Reading the interface of a minibinder for NusG

The target is the transcription antitermination factor NusG from Rikenellaceae.

Target sequence: MFDQRGDEEHWYALKVFYNRVFEVERLLAQDGVKSYIPLRCVETTVGGRTIRRREPAVSSLMFVRGREQYVLELSKRLKNTMPLMAYFDRDTRKPAVISDLEMNVFMLVTSTGDPGLEYLGEEPSDLRSGDRVRVTEGPFKGAEGYIKRIKGNRRLIVSIEGVVAVATTYIPGCFLEKIA

Starting minibinder sequence: RKYEEVENTNEFELGGRRYRLRIISRYDIDGDPRDYAVRYVLRNLDDPDDVYRYRRFSSYYDDR

A model of the two together, with the target as the first chain:
Amino acid sequence: MFDQRGDEEHWYALKVFYNRVFEVERLLAQDGVKSYIPLRCVETTVGGRTIRRREPAVSSLMFVRGREQYVLELSKRLKNTMPLMAYFDRDTRKPAVISDLEMNVFMLVTSTGDPGLEYLGEEPSDLRSGDRVRVTEGPFKGAEGYIKRIKGNRRLIVSIEGVVAVATTYIPGCFLEKIA
Amino acid sequence: RKYEEVENTNEFELGGRRYRLRIISRYDIDGDPRDYAVRYVLRNLDDPDDVYRYRRFSSYYDDR
């Protein structure tokens, strides 16, 4: 079978203009299409009362699992209502496919609700260098990534190439296993 | 009904372990469509006690 990227479901990153990620999420659910919005916990004070809420951890960023053609048609369908665009791979000039490994690790880490996660936004250079490790214990058990020192602290960096990187809180070295 | 509930469920494998991530979003039908509450439930299907206790939270009151 001719197995091009357009024939299989993959994860894609979307930039949803005006940060309308929840409106798009609702529409995707009506289509039966899986999506993911990384969220962070934020505390605010309203009338002297502390309220905890969830908001997009990275403005305008969400992920969709589907066929390439669906993603391209979604962009056209929503052009006048909830405009969005997929992140494109420069070399292929098509929506950039996110590997299941990258996406699954990202969802595992970011869905923990750990307030110590730091979203780096644009991916700094060299975050994908050095030993690759797996977390064997603790709240990030099962995650994989690279160990980097950020602001004097050793952190696990989990990233989706060209889209987003996140640094965990401190992970004891005894919880880390070198895997490549 | 006062709200619409949407669930996204993804099952995946990492390091030989199977996980199920449920994302349950609730939207206020009668109010601002940007009012929402979201919870994530992550389970390790091969050892539910391993990660289950760390993955549950809710924010139904947090969109105001």

Nothing here has been tested at the bench: the structures and all changes in binding are a model's predictions.

What does N10->D + Y27->I do to the starting design? The variant is predicted to bind worse. The binder's N10, on strand 1, rests against target W11, while its Y27, on strand 2, lies against target F22 and R26 and hydrogen-bonds to E25. Isoleucine cannot make that bond, which may contribute, but the variant's placement is too uncertain to show new contacts.

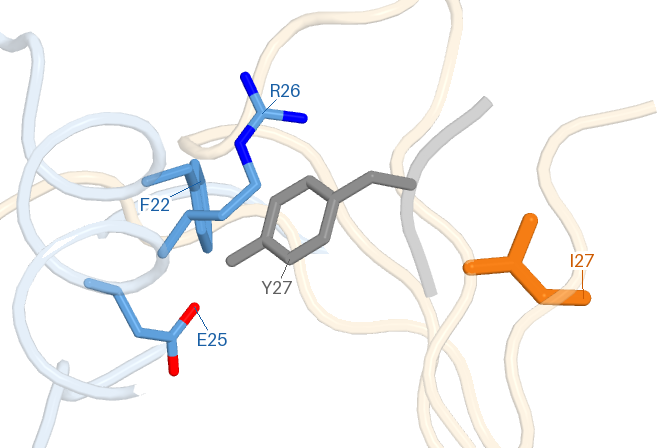
Y27->I is overlaid on the earlier pose, with the old side chain gray, the new one orange and target F22, E25 and R26 blue. Each close-up shows one of several predicted models, with close polar atoms joined by dashes; the description keeps to bonds found in a majority of the models.

How does N8->W + T9->S + D62->E fare? Predicted binding is far worse, and no reliable pose emerges. On binder strand 1, N8 hydrogen-bonds to the backbone of target S35, and the backbone of T9 bonds to target K34. The binder's loop residue D62 only grazes target R54. Serine could keep a backbone bond, so the bulky tryptophan is the likelier culprit, though it is not tested alone.

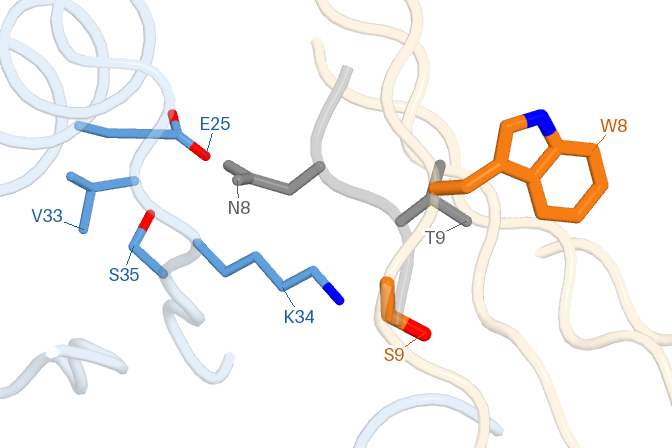
N8->W + T9->S is laid onto the earlier pose beside target E25, V33, K34 and S35.

What about N10->E + R55->T? This pair is expected to bind worse. The binder gives up the asparagine that touches target W11, along with a strand 4 arginine that has no steady partner. With no trustworthy pose, the cause stays open, although both variants with an acid at binder position 10 have lost ground.

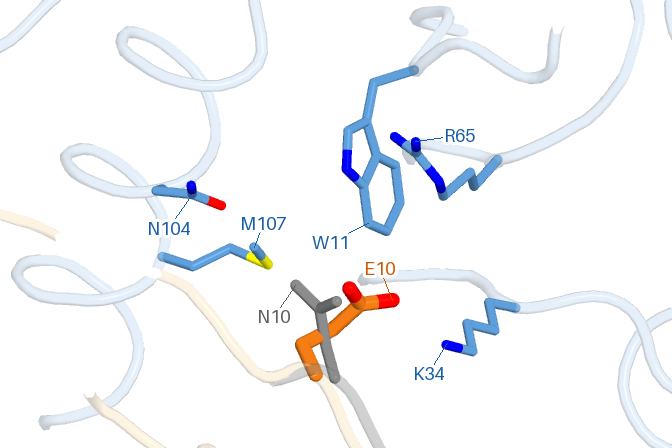
N10->E appears among target W11, K34, R65, N104 and M107.

What happens with F12->L + L21->N + Y40->I, on strands 1, 2 and 3? The model predicts far worse binding and cannot place the binder with confidence. Originally, binder F12 meets target N104 and M107, and binder L21 meets target Y36, M107 and S111. Binder Y40 covers target Y36, L39 and S111 and bonds to the I37 backbone. Removing two rings and making a leucine polar plausibly undermines this largely hydrophobic patch.

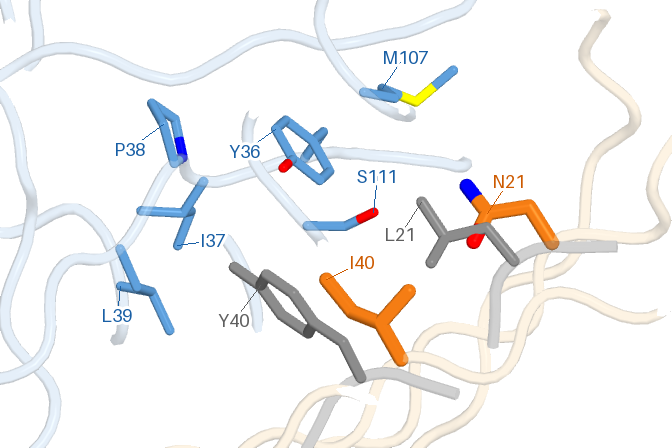
Y40->I and L21->N are overlaid on the earlier pose near target Y36, I37, L39, M107 and S111.

Does E4->Y + T9->W + Y19->F make a difference? Predicted binding stays about the same. Binder Y4, on strand 1, leans on and hydrogen-bonds to target R26, which the glutamate only brushes, while binder W9 loses the backbone bond to target K34. These effects may cancel. On binder strand 2, F19 touches target L108 just as tyrosine does. The starting design remains the current lead.

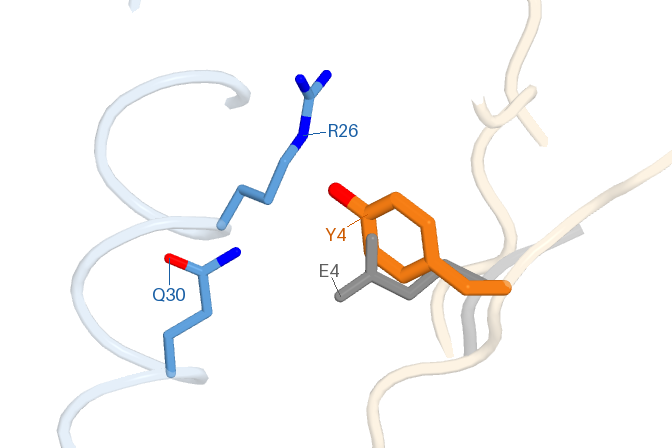
E4->Y is shown with target R26 and Q30.

Where does N8->H + Y40->V leave the design? It is predicted to bind far worse, with no dependable pose. Both mutations replace side chains that hydrogen-bond to the target's backbone, at S35 and I37 respectively. Histidine has a different geometry from asparagine, and valine lacks tyrosine's reach and hydroxyl, so either could be responsible.

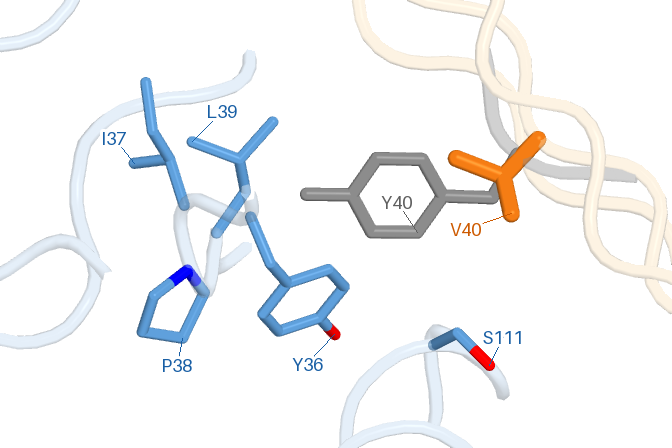
Y40->V is laid onto the earlier pose by target Y36, I37, P38, L39 and S111.

What comes of I29->E + R53->F + Y60->D, in two loops and strand 4? This variant is predicted to bind better and becomes the current lead. None of the old residues has a steady target contact, and neither does the new phenylalanine. Binder E29 just reaches target R26, and binder D60 skims target I51 and R52, so the acids may suit these positively charged surroundings. Elsewhere, binder L14 and V38 gain contacts with target G142 and F22 respectively, and binder R17 bonds to the backbone of target G138. No single mutation can take the credit.

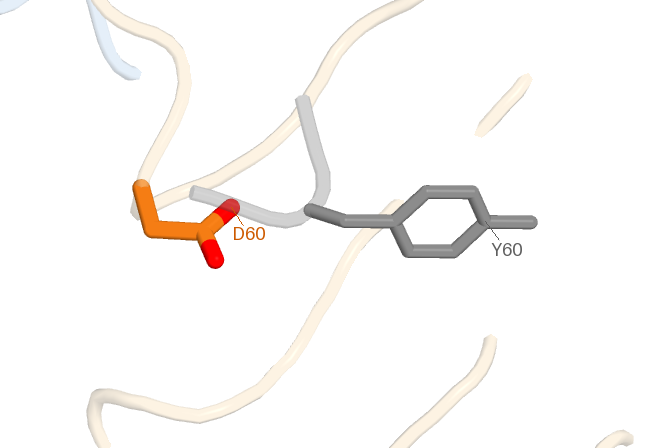
Y60->D is shown with the old binder laid onto the new pose and no target residue near enough to draw.

How does the current lead respond to L21->K + Y54->R + R56->N? Its computed binding becomes far worse, and the pose is unresolved. Binder Y54 and R56, on strand 4, have only glancing contacts, but L21 nestles against target Y36, M107 and S111. Putting a charge in that mostly nonpolar spot is a likely cost.

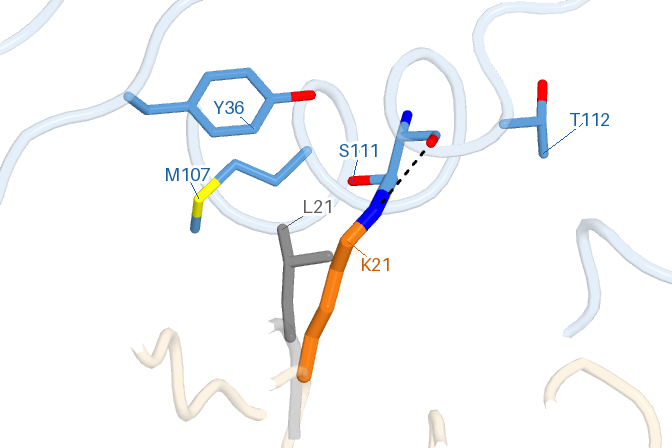
L21->K is shown among target Y36, M107, S111 and T112.

And R17->H + D63->A? Binding is predicted to be worse. On binder strand 2, R17 bonds to the backbone of target G138 and lies along target K141 despite their like charges. The shorter histidine holds no steady contact, and binder V38 also loses target F22, although binder Y27 gains a bond to that residue's backbone. The binder's loop position 63 has no lasting partner either way, which suggests that arginine's reach matters.

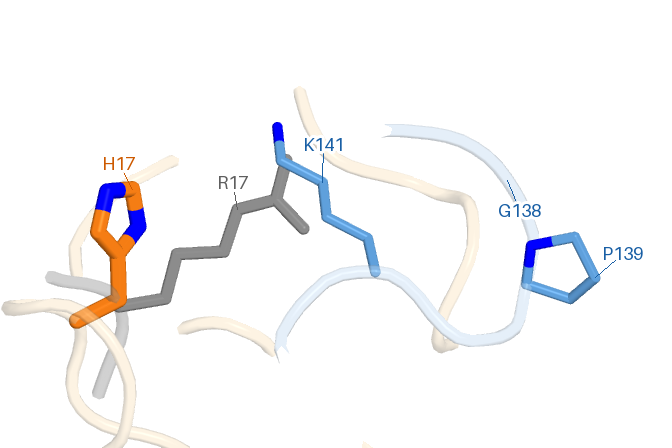
R17->H appears beside target G138, P139 and K141.

What follows from F12->L + E29->D + D63->L? The prediction is far worse binding, without a credible pose. Binder F12 spans target N104, M107 and L108, whereas the two loop residues make little or no contact. Both variants carrying F12->L fall sharply, hinting that the broad ring is useful, though each includes other mutations.

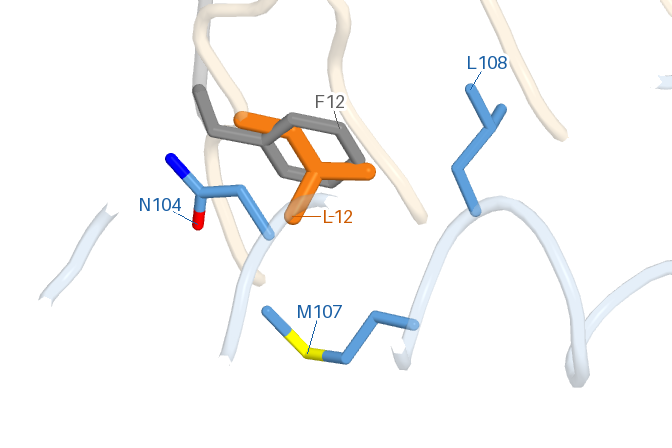
F12->L is shown with target N104, M107 and L108.

Does F57->L + D62->E shift the balance? Modelled binding is essentially unchanged, and the current lead stays. On binder strand 4, leucine keeps phenylalanine's contact with target R54 and trades target G113 for L39. In the binder's loop, E62 only brushes target R49, with which D62 forms a salt bridge. That bridge appears dispensable here.

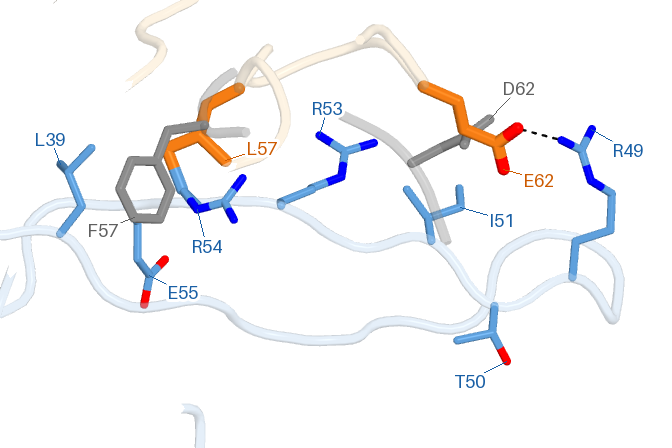
F57->L + D62->E is shown near target L39, R49, T50, I51 and R54, with the old binder laid onto the new pose.

What of the hydrophobic swaps L14->I + L21->V + L42->M? Together they are predicted to bind worse. Binder I14, on strand 1, retains leucine's contacts with target N104, V105, L108 and G142, and binder M42, on strand 3, makes fuller contact with target L108. However, binder V21 loses target Y36, M107 and S111, and binder Y40 lets go of target Y36 and the I37 backbone. Valine may be too short for its site.

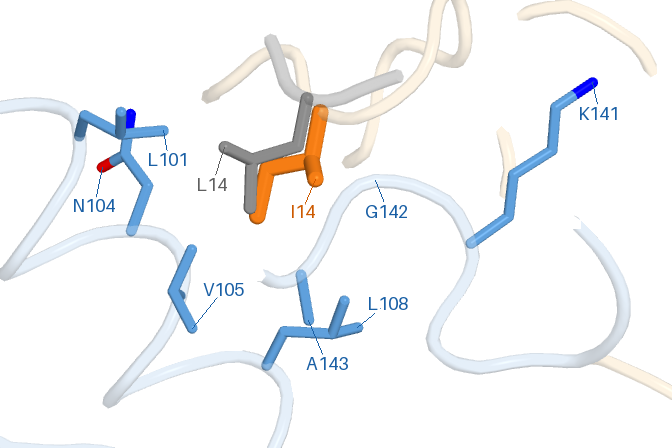
L14->I is surrounded by target L101, N104, V105, L108 and G142.

How does N8->F + V38->E turn out? Far worse binding is expected, and the model settles on no clear pose. Phenylalanine cannot reproduce the hydrogen bonds from binder N8 to target S35. On binder strand 3, glutamate brings a charge to where V38 touches the nonpolar target residues F22 and L39. Either mismatch could account for the drop.

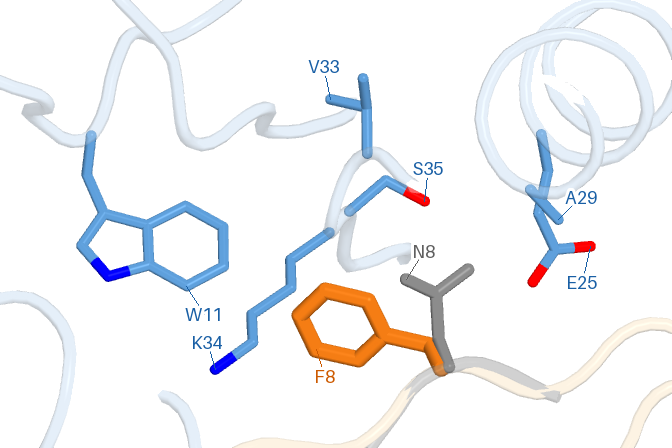
N8->F is overlaid on the earlier pose near target W11, E25, A29, K34 and S35.

What do the loop mutations D50->S + S59->P bring? The variant is predicted to bind better, and both are carried forward. Binder S59 only skims target R53 and R54, and neither new residue has a steady contact, so direct interactions do not explain the gain. Proline may stiffen its loop. The pose shifts, bringing binder V38, L42 and R55 against target R54, L108 and C41 respectively, while binder L21 leaves target M107 and binder S25 loses its bond to target E25.

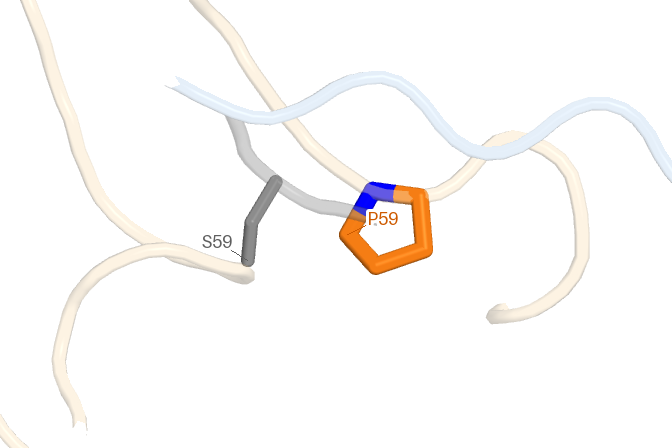
S59->P is shown with the old binder laid onto the new pose and no target residue within drawing range.

What is the effect of V38->T + F53->Y? The model expects worse binding. Binder V38 lies against target R54, whereas T38 bonds to it through the backbone and touches target L39. Binder Y53 reaches target P139, where F53 only grazes target T112. The pose moves again, parting binder R55 from target C41 and binder F57 from target R52, while other contacts return. These mixed changes offer no clear explanation.

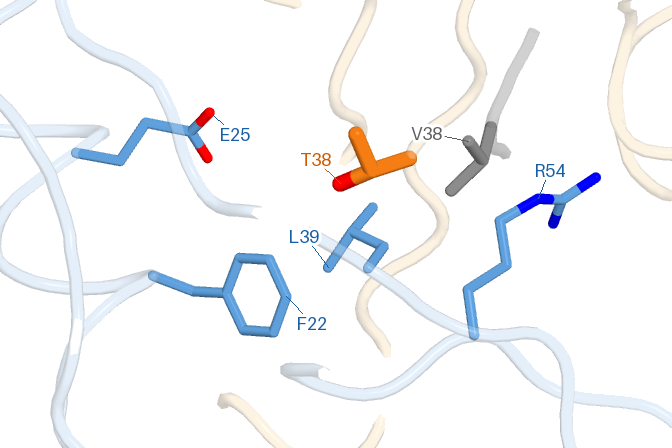
V38->T appears with target F22, E25, L39 and R54.

How does Y40->Q + Y52->I compare? It is predicted to bind better and takes over as the current lead. Binder Y40 rests on target L39 and S111, which Q40 only brushes, while on binder strand 4, I52 keeps tyrosine's contact with target P139. Binder N10 gains a hydrogen bond to target K34. The contacts do not clearly explain the gain. Isoleucine and valine at binder position 40 belong to much poorer variants, but those carry other mutations and remove a bond to target I37 that the tyrosine has by now lost anyway, perhaps making it easier to replace.

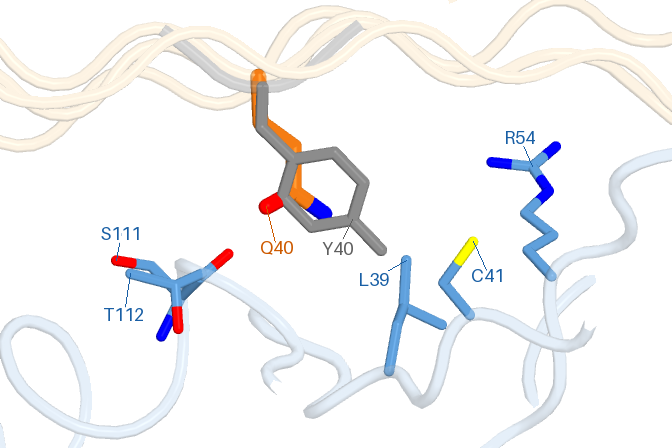
Y40->Q is shown near target L39, C41, R54, S111 and T112.

What does V6->L + L14->Q + A37->S do? Predicted binding is far worse. On binder strand 1, L6 keeps valine's contacts with target R26 and A29 but loses E25. On binder strand 3, S37 gives up alanine's faint touch on target R54. Binder Q14 retains target V105 and bonds to the G142 backbone, yet loses target N104 and L108. The bonds from binder N10 and R17 to target K34 and G138 also disappear. A polar side chain in leucine's hydrophobic seat is a plausible cause, though it is not isolated.

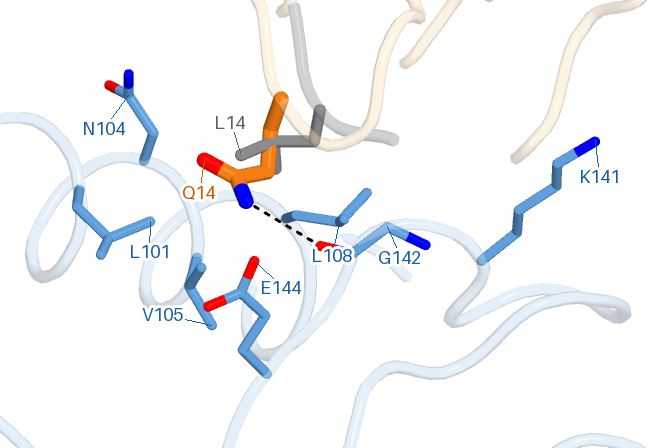
L14->Q is shown among target L101, N104, V105, L108 and G142.

The best design overall carries I29->E + Y40->Q + D50->S + Y52->I + R53->F + S59->P + Y60->D. It is predicted to bind far better than the start, with moderate confidence in the modelled interface.

Final sequence: RKYEEVENTNEFELGGRRYRLRIISRYDEDGDPRDYAVRQVLRNLDDPDSVIFYRRFSPDYDDR

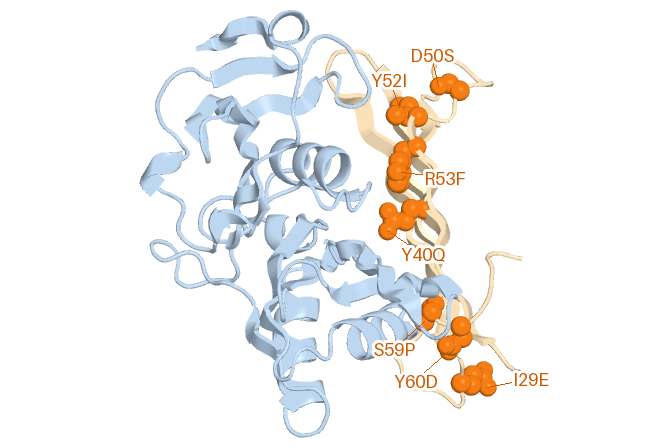
The final complex has the target in pale blue, the binder in pale orange and the side chains that differ from the start as orange spheres.

So what does this target want from a binder? The predictions favor hydrophobic side chains along the target helix from N104 to S111: a ring at binder position 12, leucines at 14 and 21, and either tyrosine or phenylalanine at 19. Around that patch, they favor side chains that can hydrogen-bond to the target, with binder N8 at target S35, binder R17 at target G138, and the aromatic binder Y27 at target F22 and E25. Valine suits binder position 38, beside target L39 and R54.

The predicted gains come in groups, mostly at the binder's margins: acids at 29 and 60 near target arginines with phenylalanine at 53, serine at 50 with proline at 59, and glutamine at 40 with isoleucine at 52. The predictions disfavor rings at binder position 8, acids at 10, polar or charged residues at 14, 21 and 38, and shorter side chains at 17 and 21. Because every variant combines mutations, each of these preferences remains an inference.